Our target was a plasmid stabilization protein from Asticcacaulis, or possibly one domain of it. The site was a mostly helical surface, mixing hydrophobic and charged side chains, with a strand along one edge.

The target sequence: MMVFITRQALADLEDIADFIAQDSPVQAVRFALELKGFCLGLGDRPRGYAQIEGLGEFRRAPYGNYSVFYRLAGADLRISRILHSARLVNADILTD

The starting minibinder, 63 residues long: MSSSESEELRRLMRPLLRPFRERRRARRRLRRGRRSRRDFAAAGRGIRSALEALLSFLGLPIA

Structure prediction before any mutation:
Amino acid sequence: MMVFITRQALADLEDIADFIAQDSPVQAVRFALELKGFCLGLGDRPRGYAQIEGLGEFRRAPYGNYSVFYRLAGADLRISRILHSARLVNADILTD
Amino acid sequence: MSSSESEELRRLMRPLLRPFRERRRARRRLRRGRRSRRDFAAAGRGIRSALEALLSFLGLPIA
């Protein structure tokens, strides 16, 4: 499946990378590059992670200390949010 | 992973590191009372541009 990142998920990534860069600019860039590869890999197994109970079509793929939230929209996989795994999640936070 | 991917990563990291280093430097100056908000904002726009280029060019388009 073709993988797309939403503007909100890009903003999440920017915030995370900026946070990491406070101590390590190298690790911030590495995180972004590795996360990009992880997101593209979701297109190979789009149903590899179960739908989140109570949150409709959204699925959660764990990546380190973060969760990648995505949904399947027709022939496309859309990365909706990238959030710290400790964050509580509801429908409001997953809306595009 | 392949040596081709490692070399690509090194090529991508060099220009991408500059805005992150500038952001960290500007943030440290702001905390010390220099009040360099324009420099801090500019470095933040640099990070956004670098990430947009990284994601779009290498096969993860923005929707």
């Amino acid at each position: 499946m073709m993988v797309f990142i939403t503007r909100q998920a890009l903003a999440d990534l920017e915030d995370i990378a900026d946070f990491i860069a406070q101590d390590s600019p190298v690790q911030a860039v590495r995180f972004a590059l590795e996360l990009k590869g992880f997101c593209l890999g979701l297109g190979d197994r789009p149903r590899g992670y179960a739908q989140i109970e109570g949150l409709g079509e959204f699925r959660r793929a764990p990546y380190g200390n973060y969760s990648v939230f995505y949904r399947l929209a027709g022939a496309d996989l859309r990365i909706s949010r990238i959030l710290h795994s400790a964050r509580l999640v509801n429908a409001d936070i997953l809306t595009d | 992973m392949s040596s081709s991917e490692s070399e690509e990563l090194r090529r991508l990291m060099r220009p991408l590191l500059r805005p992150f280093r500038e952001r960290r430097r500007a943030r440290r100056r702001l905390r010390r009372g220099r009040r360099s908000r324009r420099d801090f904002a500019a470095a933040g726009r640099g990070i956004r541009s670098a990430l947009e280029a990284l994601l779009s060019f290498l096969g993860l388009p923005i929707a």

The binder met this site with two helices and a C-terminal tail. Each trial made one replacement in the baseline, meaning the best design up to that point. All structures and binding outcomes here were predicted by computation, and none was measured.

## Trial 1: L55->Q

The first replacement, L55->Q in the binder's second helix, underperformed the baseline in silico. The leucine had rested against target I5, L13 and K36, whereas the glutamine variant could not be placed reliably. A polar amide probably suited these largely nonpolar surroundings poorly, and leucine stayed.

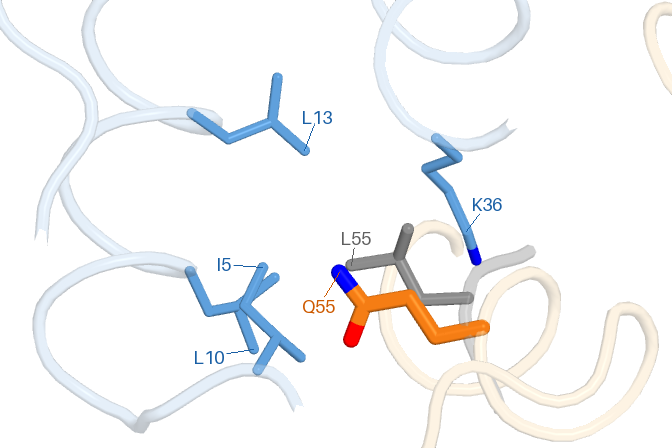
Binder L55->Q, with the old side chain gray, the new one orange, and target I5, L10, L13 and K36 blue. Here and below, any dashes link polar atoms that lie close in one sampled model; the text goes by what most predictions agree on, which may be fewer bonds.

## Trial 2: M13->V

In the first helix, M13->V roughly matched the baseline in silico. Methionine and valine both touched target V29, so a shorter hydrophobic side chain seemed sufficient. A tie was not enough to carry a replacement forward.

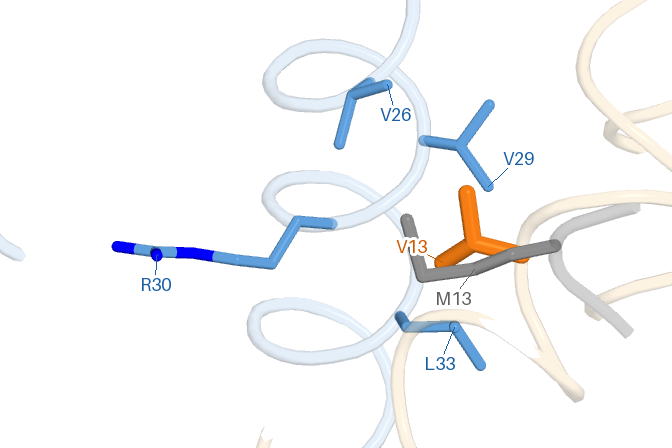
Binder M13->V beside target V26, V29, R30 and L33.

## Trial 3: A63->P

At the tip of the tail, A63->P made little computed difference and was not kept. Proline still touched target F4 but, lacking an amide hydrogen, lost alanine's backbone hydrogen bond with target I5. Binder I62 also left target L10. Apparently neither lost contact was essential.

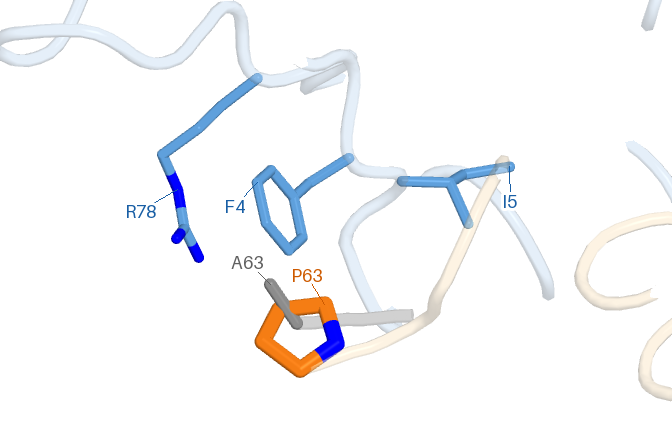
Binder A63->P near target F4, I5 and R78.

## Trial 4: R23->T

With R23->T in the first helix, the design underperformed by a wide margin in silico. Arginine had formed a salt bridge with target D18, and the variant had no dependable binding arrangement. Short, neutral threonine presumably offered neither the reach nor the charge, so arginine remained.

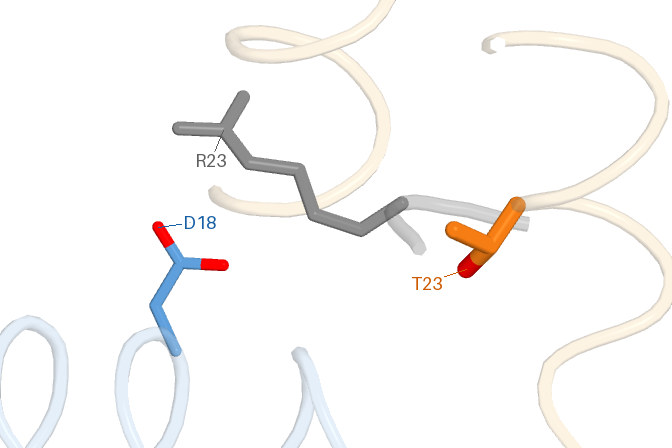
Binder R23->T and target D18, with the variant laid onto the earlier design's pose.

## Trial 5: E52->L

E52->L, in the second helix, came out about level in silico. Leucine touched target L10 as glutamate had, while binder I62 lost contact with target I5 and L10. The charge at this position seemed to matter little, and the baseline stood.

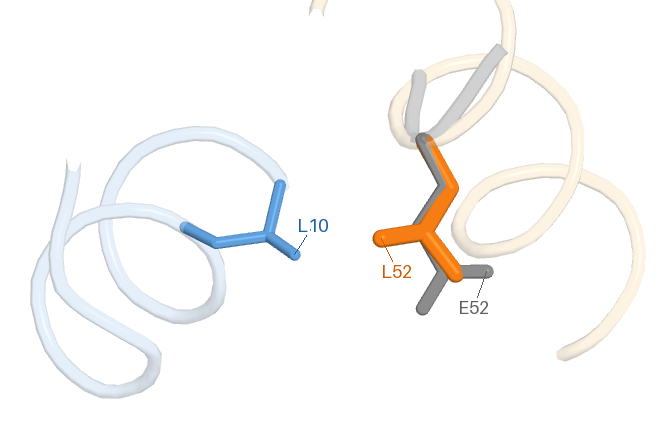
Binder E52->L next to target L10.

## Trial 6: L60->E

Back in the tail, L60->E performed much like the baseline in silico and was not adopted. Leucine had nestled among target V3, F4, I5, K36 and L40; glutamate found no consistent partner. Binder P61 also let go of target F4 and I5, and binder L58 lost its backbone hydrogen bond to target K36. New contacts, from binder L16 to target L33 and binder L58 to target L40, may have compensated, but they do not fully explain the tie.

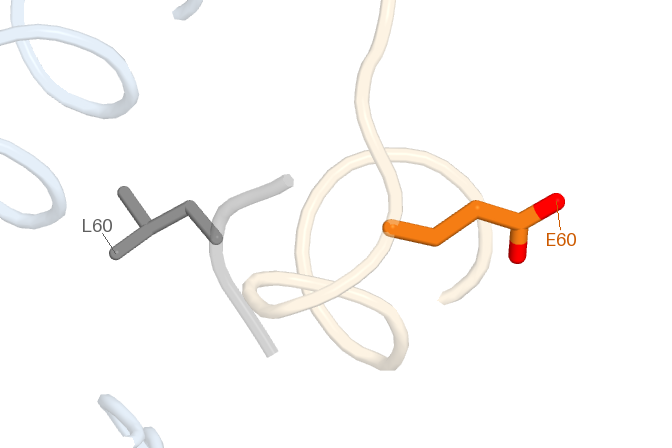
Binder L60->E, with the old binder laid onto the new pose and no target residue close enough to draw.

## Trial 7: F20->Y

F20->Y, in the first helix, heavily underperformed in silico and was discarded. The phenylalanine had lain against target A17, A21, P25, A28 and V29. Tyrosine added only a hydroxyl, yet the binder's placement became uncertain. That nonpolar patch perhaps had neither room nor a hydrogen-bonding partner for it.

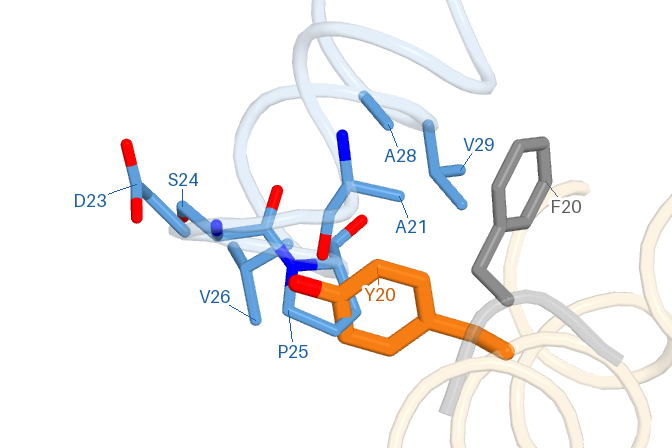
Binder F20->Y, overlaid on the earlier design's pose, near target A21, P25, A28 and V29.

## Trial 8: R27->Q

Further along that helix, R27->Q underperformed in silico. Arginine had paired with target D18 and leaned on target Q22; with glutamine, no trustworthy complex emerged. Glutamine can hydrogen-bond but carries no charge, making the lost salt bridge a likely cause. Arginine was retained.

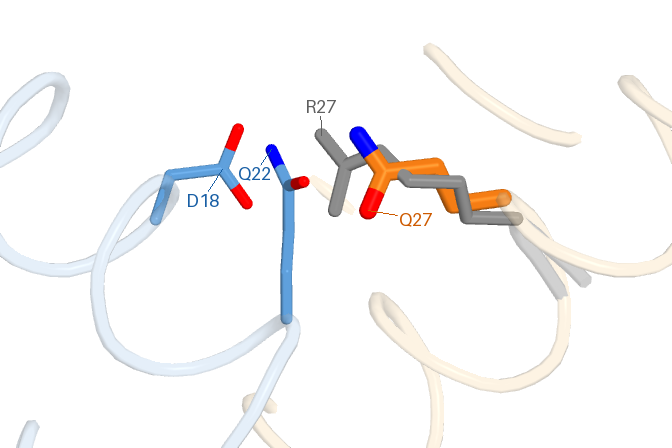
Binder R27->Q with target D18 and Q22.

## Trial 9: L60->F

The tail replacement L60->F left the computed standing about unchanged. The ring kept leucine's partners and also reached target C39. However, binder L55 lost target L13, and binder L58 lost its backbone hydrogen bond to target K36. Gains and losses may have cancelled, and leucine stayed.

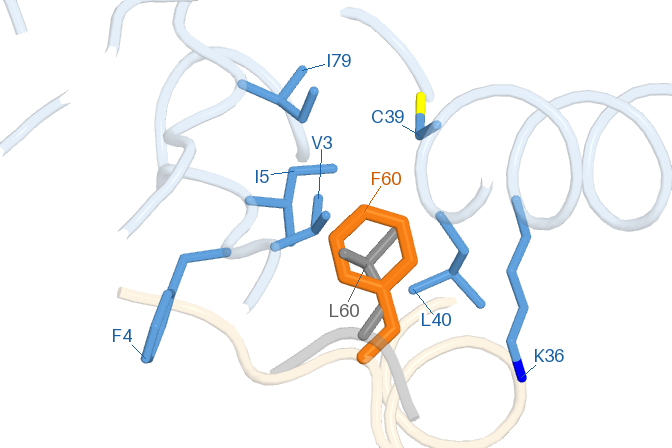
Binder L60->F among target V3, F4, I5, K36, C39 and L40.

## Trial 10: F20->L

F20->L, in the first helix, far outperformed the baseline in silico and was carried forward. Leucine kept target A17 and A21 while giving up P25, A28 and V29. Elsewhere, binder L51 gained target L10, and binder A63 gained target T6 and R78. Binder L54 lost target K36, binder L55 lost target L13, and binder L58's backbone hydrogen bond disappeared.

So a side chain that touched less of the target did better. Taken with the tyrosine result, this suggested that a smaller nonpolar group let the whole binder settle more favorably.

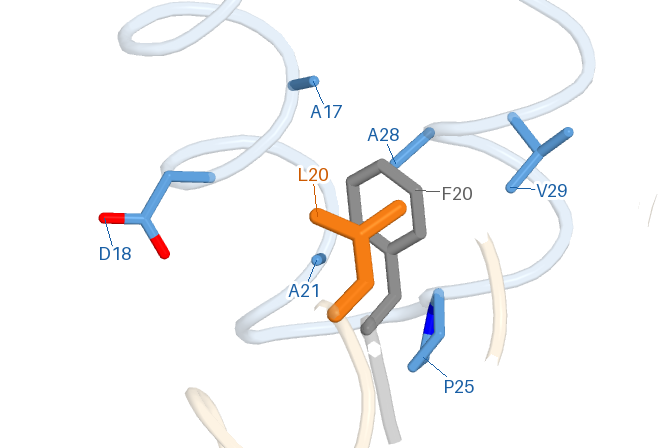
Binder F20->L facing target A17, D18, A21, P25, A28 and V29.

## Trial 11: L51->E

Against this new baseline, L51->E in the second helix underperformed in silico and was dropped. Leucine had touched target L10, L13 and E14. Glutamate kept L10, formed a salt bridge with target R7 and made a backbone hydrogen bond with E14. But the binder shifted: its L9 and L12 met target V29, while its L17, L20 and R21 lost target V26, A21 and P25, respectively. The new polar bonds apparently did not repay the disturbed packing.

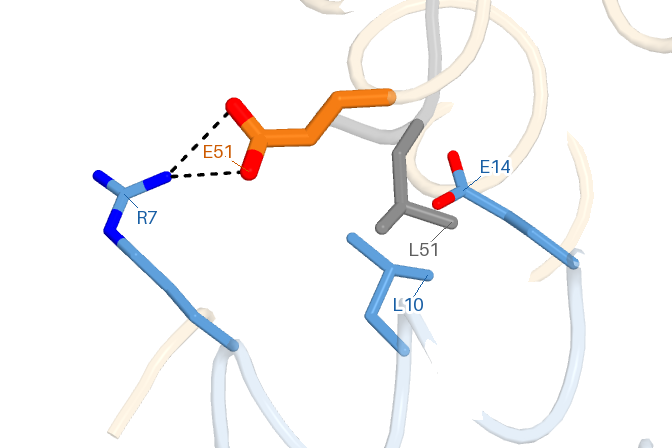
Binder L51->E with target R7, L10 and E14, the old binder laid onto the new pose.

## Trial 12: R48->H

Also in the second helix, R48->H outperformed the baseline in silico and joined F20->L in the design. Arginine had stretched across target L10, A11 and E14, forming a salt bridge with the last. Histidine touched only E14 and hydrogen-bonded to it, while binder A63 lost target T6. A compact, less flexible partner may have suited E14, though the contacts alone did not explain the gain.

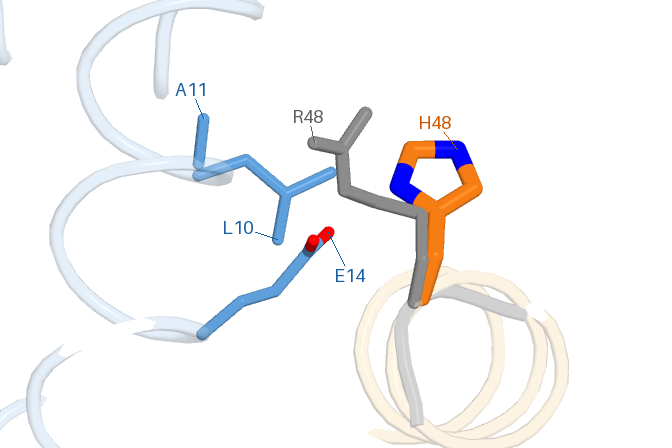
Binder R48->H alongside target L10, A11 and E14.

## Trial 13: R23->E

Reversing a first-helix charge with R23->E gave a design that greatly underperformed in silico. The salt bridge to target D18 gave way to an unresolved binding mode. Glutamate probably repelled the aspartate, but since neutral threonine had also fared badly, losing arginine may have been enough. The baseline held.

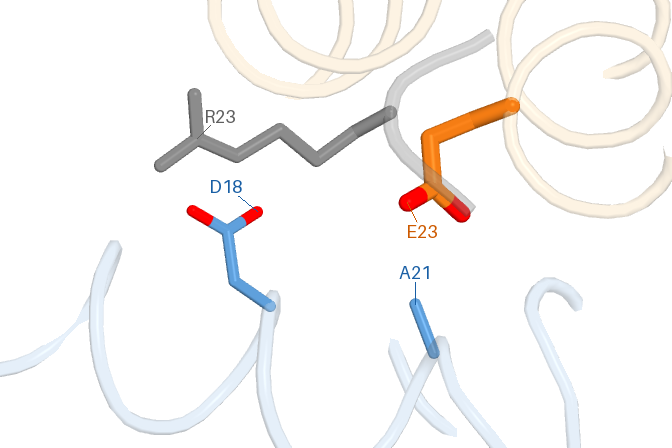
Binder R23->E near target D18 and A21.

## Trial 14: L16->Y

L16->Y, in the same helix, underperformed sharply in silico and was set aside. Leucine had touched only target V29, yet the tyrosine variant could not be positioned with confidence. The larger, more polar ring may have crowded the meeting of binder and target helices.

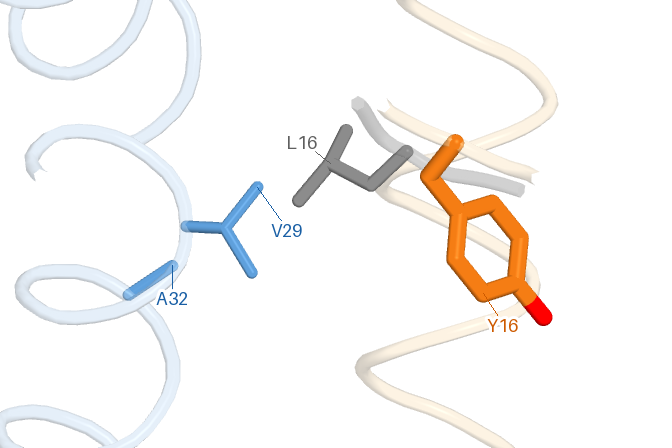
Binder L16->Y beside target V29 and A32.

## Trial 15: L55->E

In the second helix, L55->E severely underperformed in silico, so leucine again remained. By now that leucine contacted just target K36. Although glutamate can pair with lysine, no reliable complex was predicted. As with glutamine, the likely cost was putting a polar group into a sheltered spot.

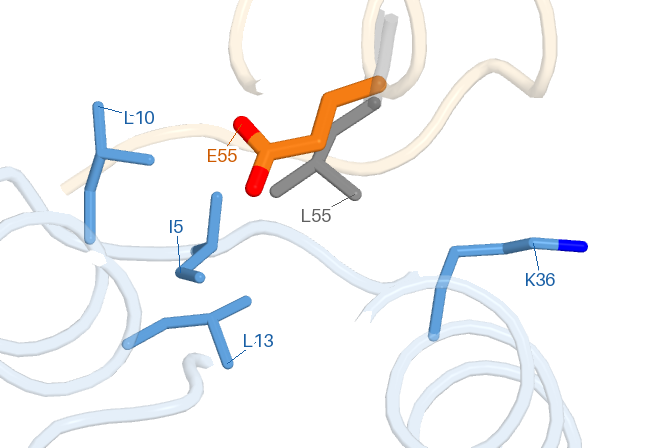
Binder L55->E, overlaid on the earlier design's pose, with target I5, L10, L13 and K36.

## Trial 16: A63->E

At the tail's end, A63->E was on a par with the baseline in silico and was not retained. Glutamate preserved the backbone hydrogen bond with target I5 and added a salt bridge to target R78, but lost target F4. Exposed salt bridges compete with water, which may be why the exchange brought no benefit.

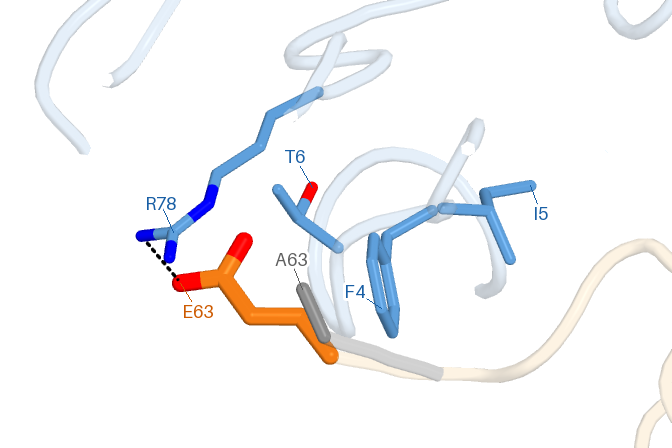
Binder A63->E near target F4, I5, T6 and R78.

## Trial 17: L17->K

The first-helix replacement L17->K underperformed by a large margin in silico and was rejected. Leucine had covered target P25, V26 and V29, while lysine left the binder's location in doubt. That hydrophobic patch presumably offered nothing to stabilize a charge.

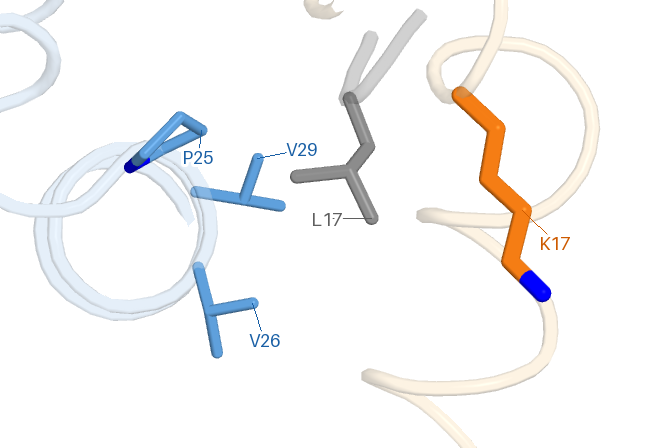
Binder L17->K, overlaid on the earlier design's pose, by target P25, V26 and V29.

## The resulting design

The best design overall carried F20->L and R48->H. It far outperformed the starting binder in silico, and its interface was predicted with confidence.

Its sequence: MSSSESEELRRLMRPLLRPLRERRRARRRLRRGRRSRRDFAAAGRGIHSALEALLSFLGLPIA

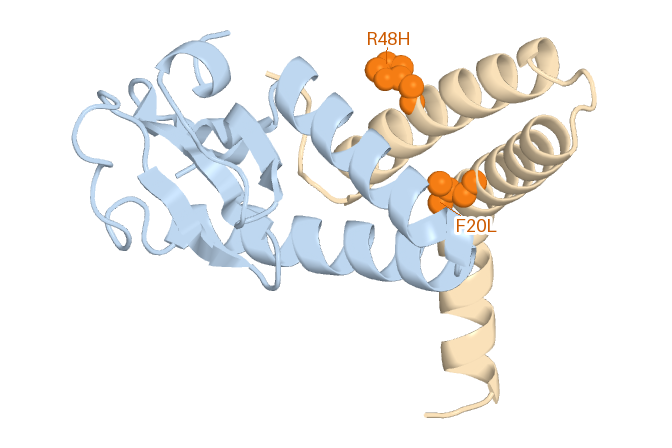
The whole final complex, with the target pale blue, the binder pale orange, and the side chains from F20->L and R48->H as orange spheres.

So what did this target want from a binder? The predictions favored a leucine-rich face: binder L16 and L17 against the patch around target V29, binder L20 against target A17 and A21, binder L51 over target L10 and L13, and binder L55 along target K36. Beside that face, they favored arginines at binder positions 23 and 27 for target D18, and histidine over arginine at position 48 for target E14. Binder positions 13, 52, 60 and 63 tolerated the replacements tried, without benefiting.

The changes to avoid in the binder, according to the predictions, were tyrosine at 16 or 20, lysine at 17, glutamate at 51, a polar or acidic side chain at 55, and the loss of either arginine facing target D18.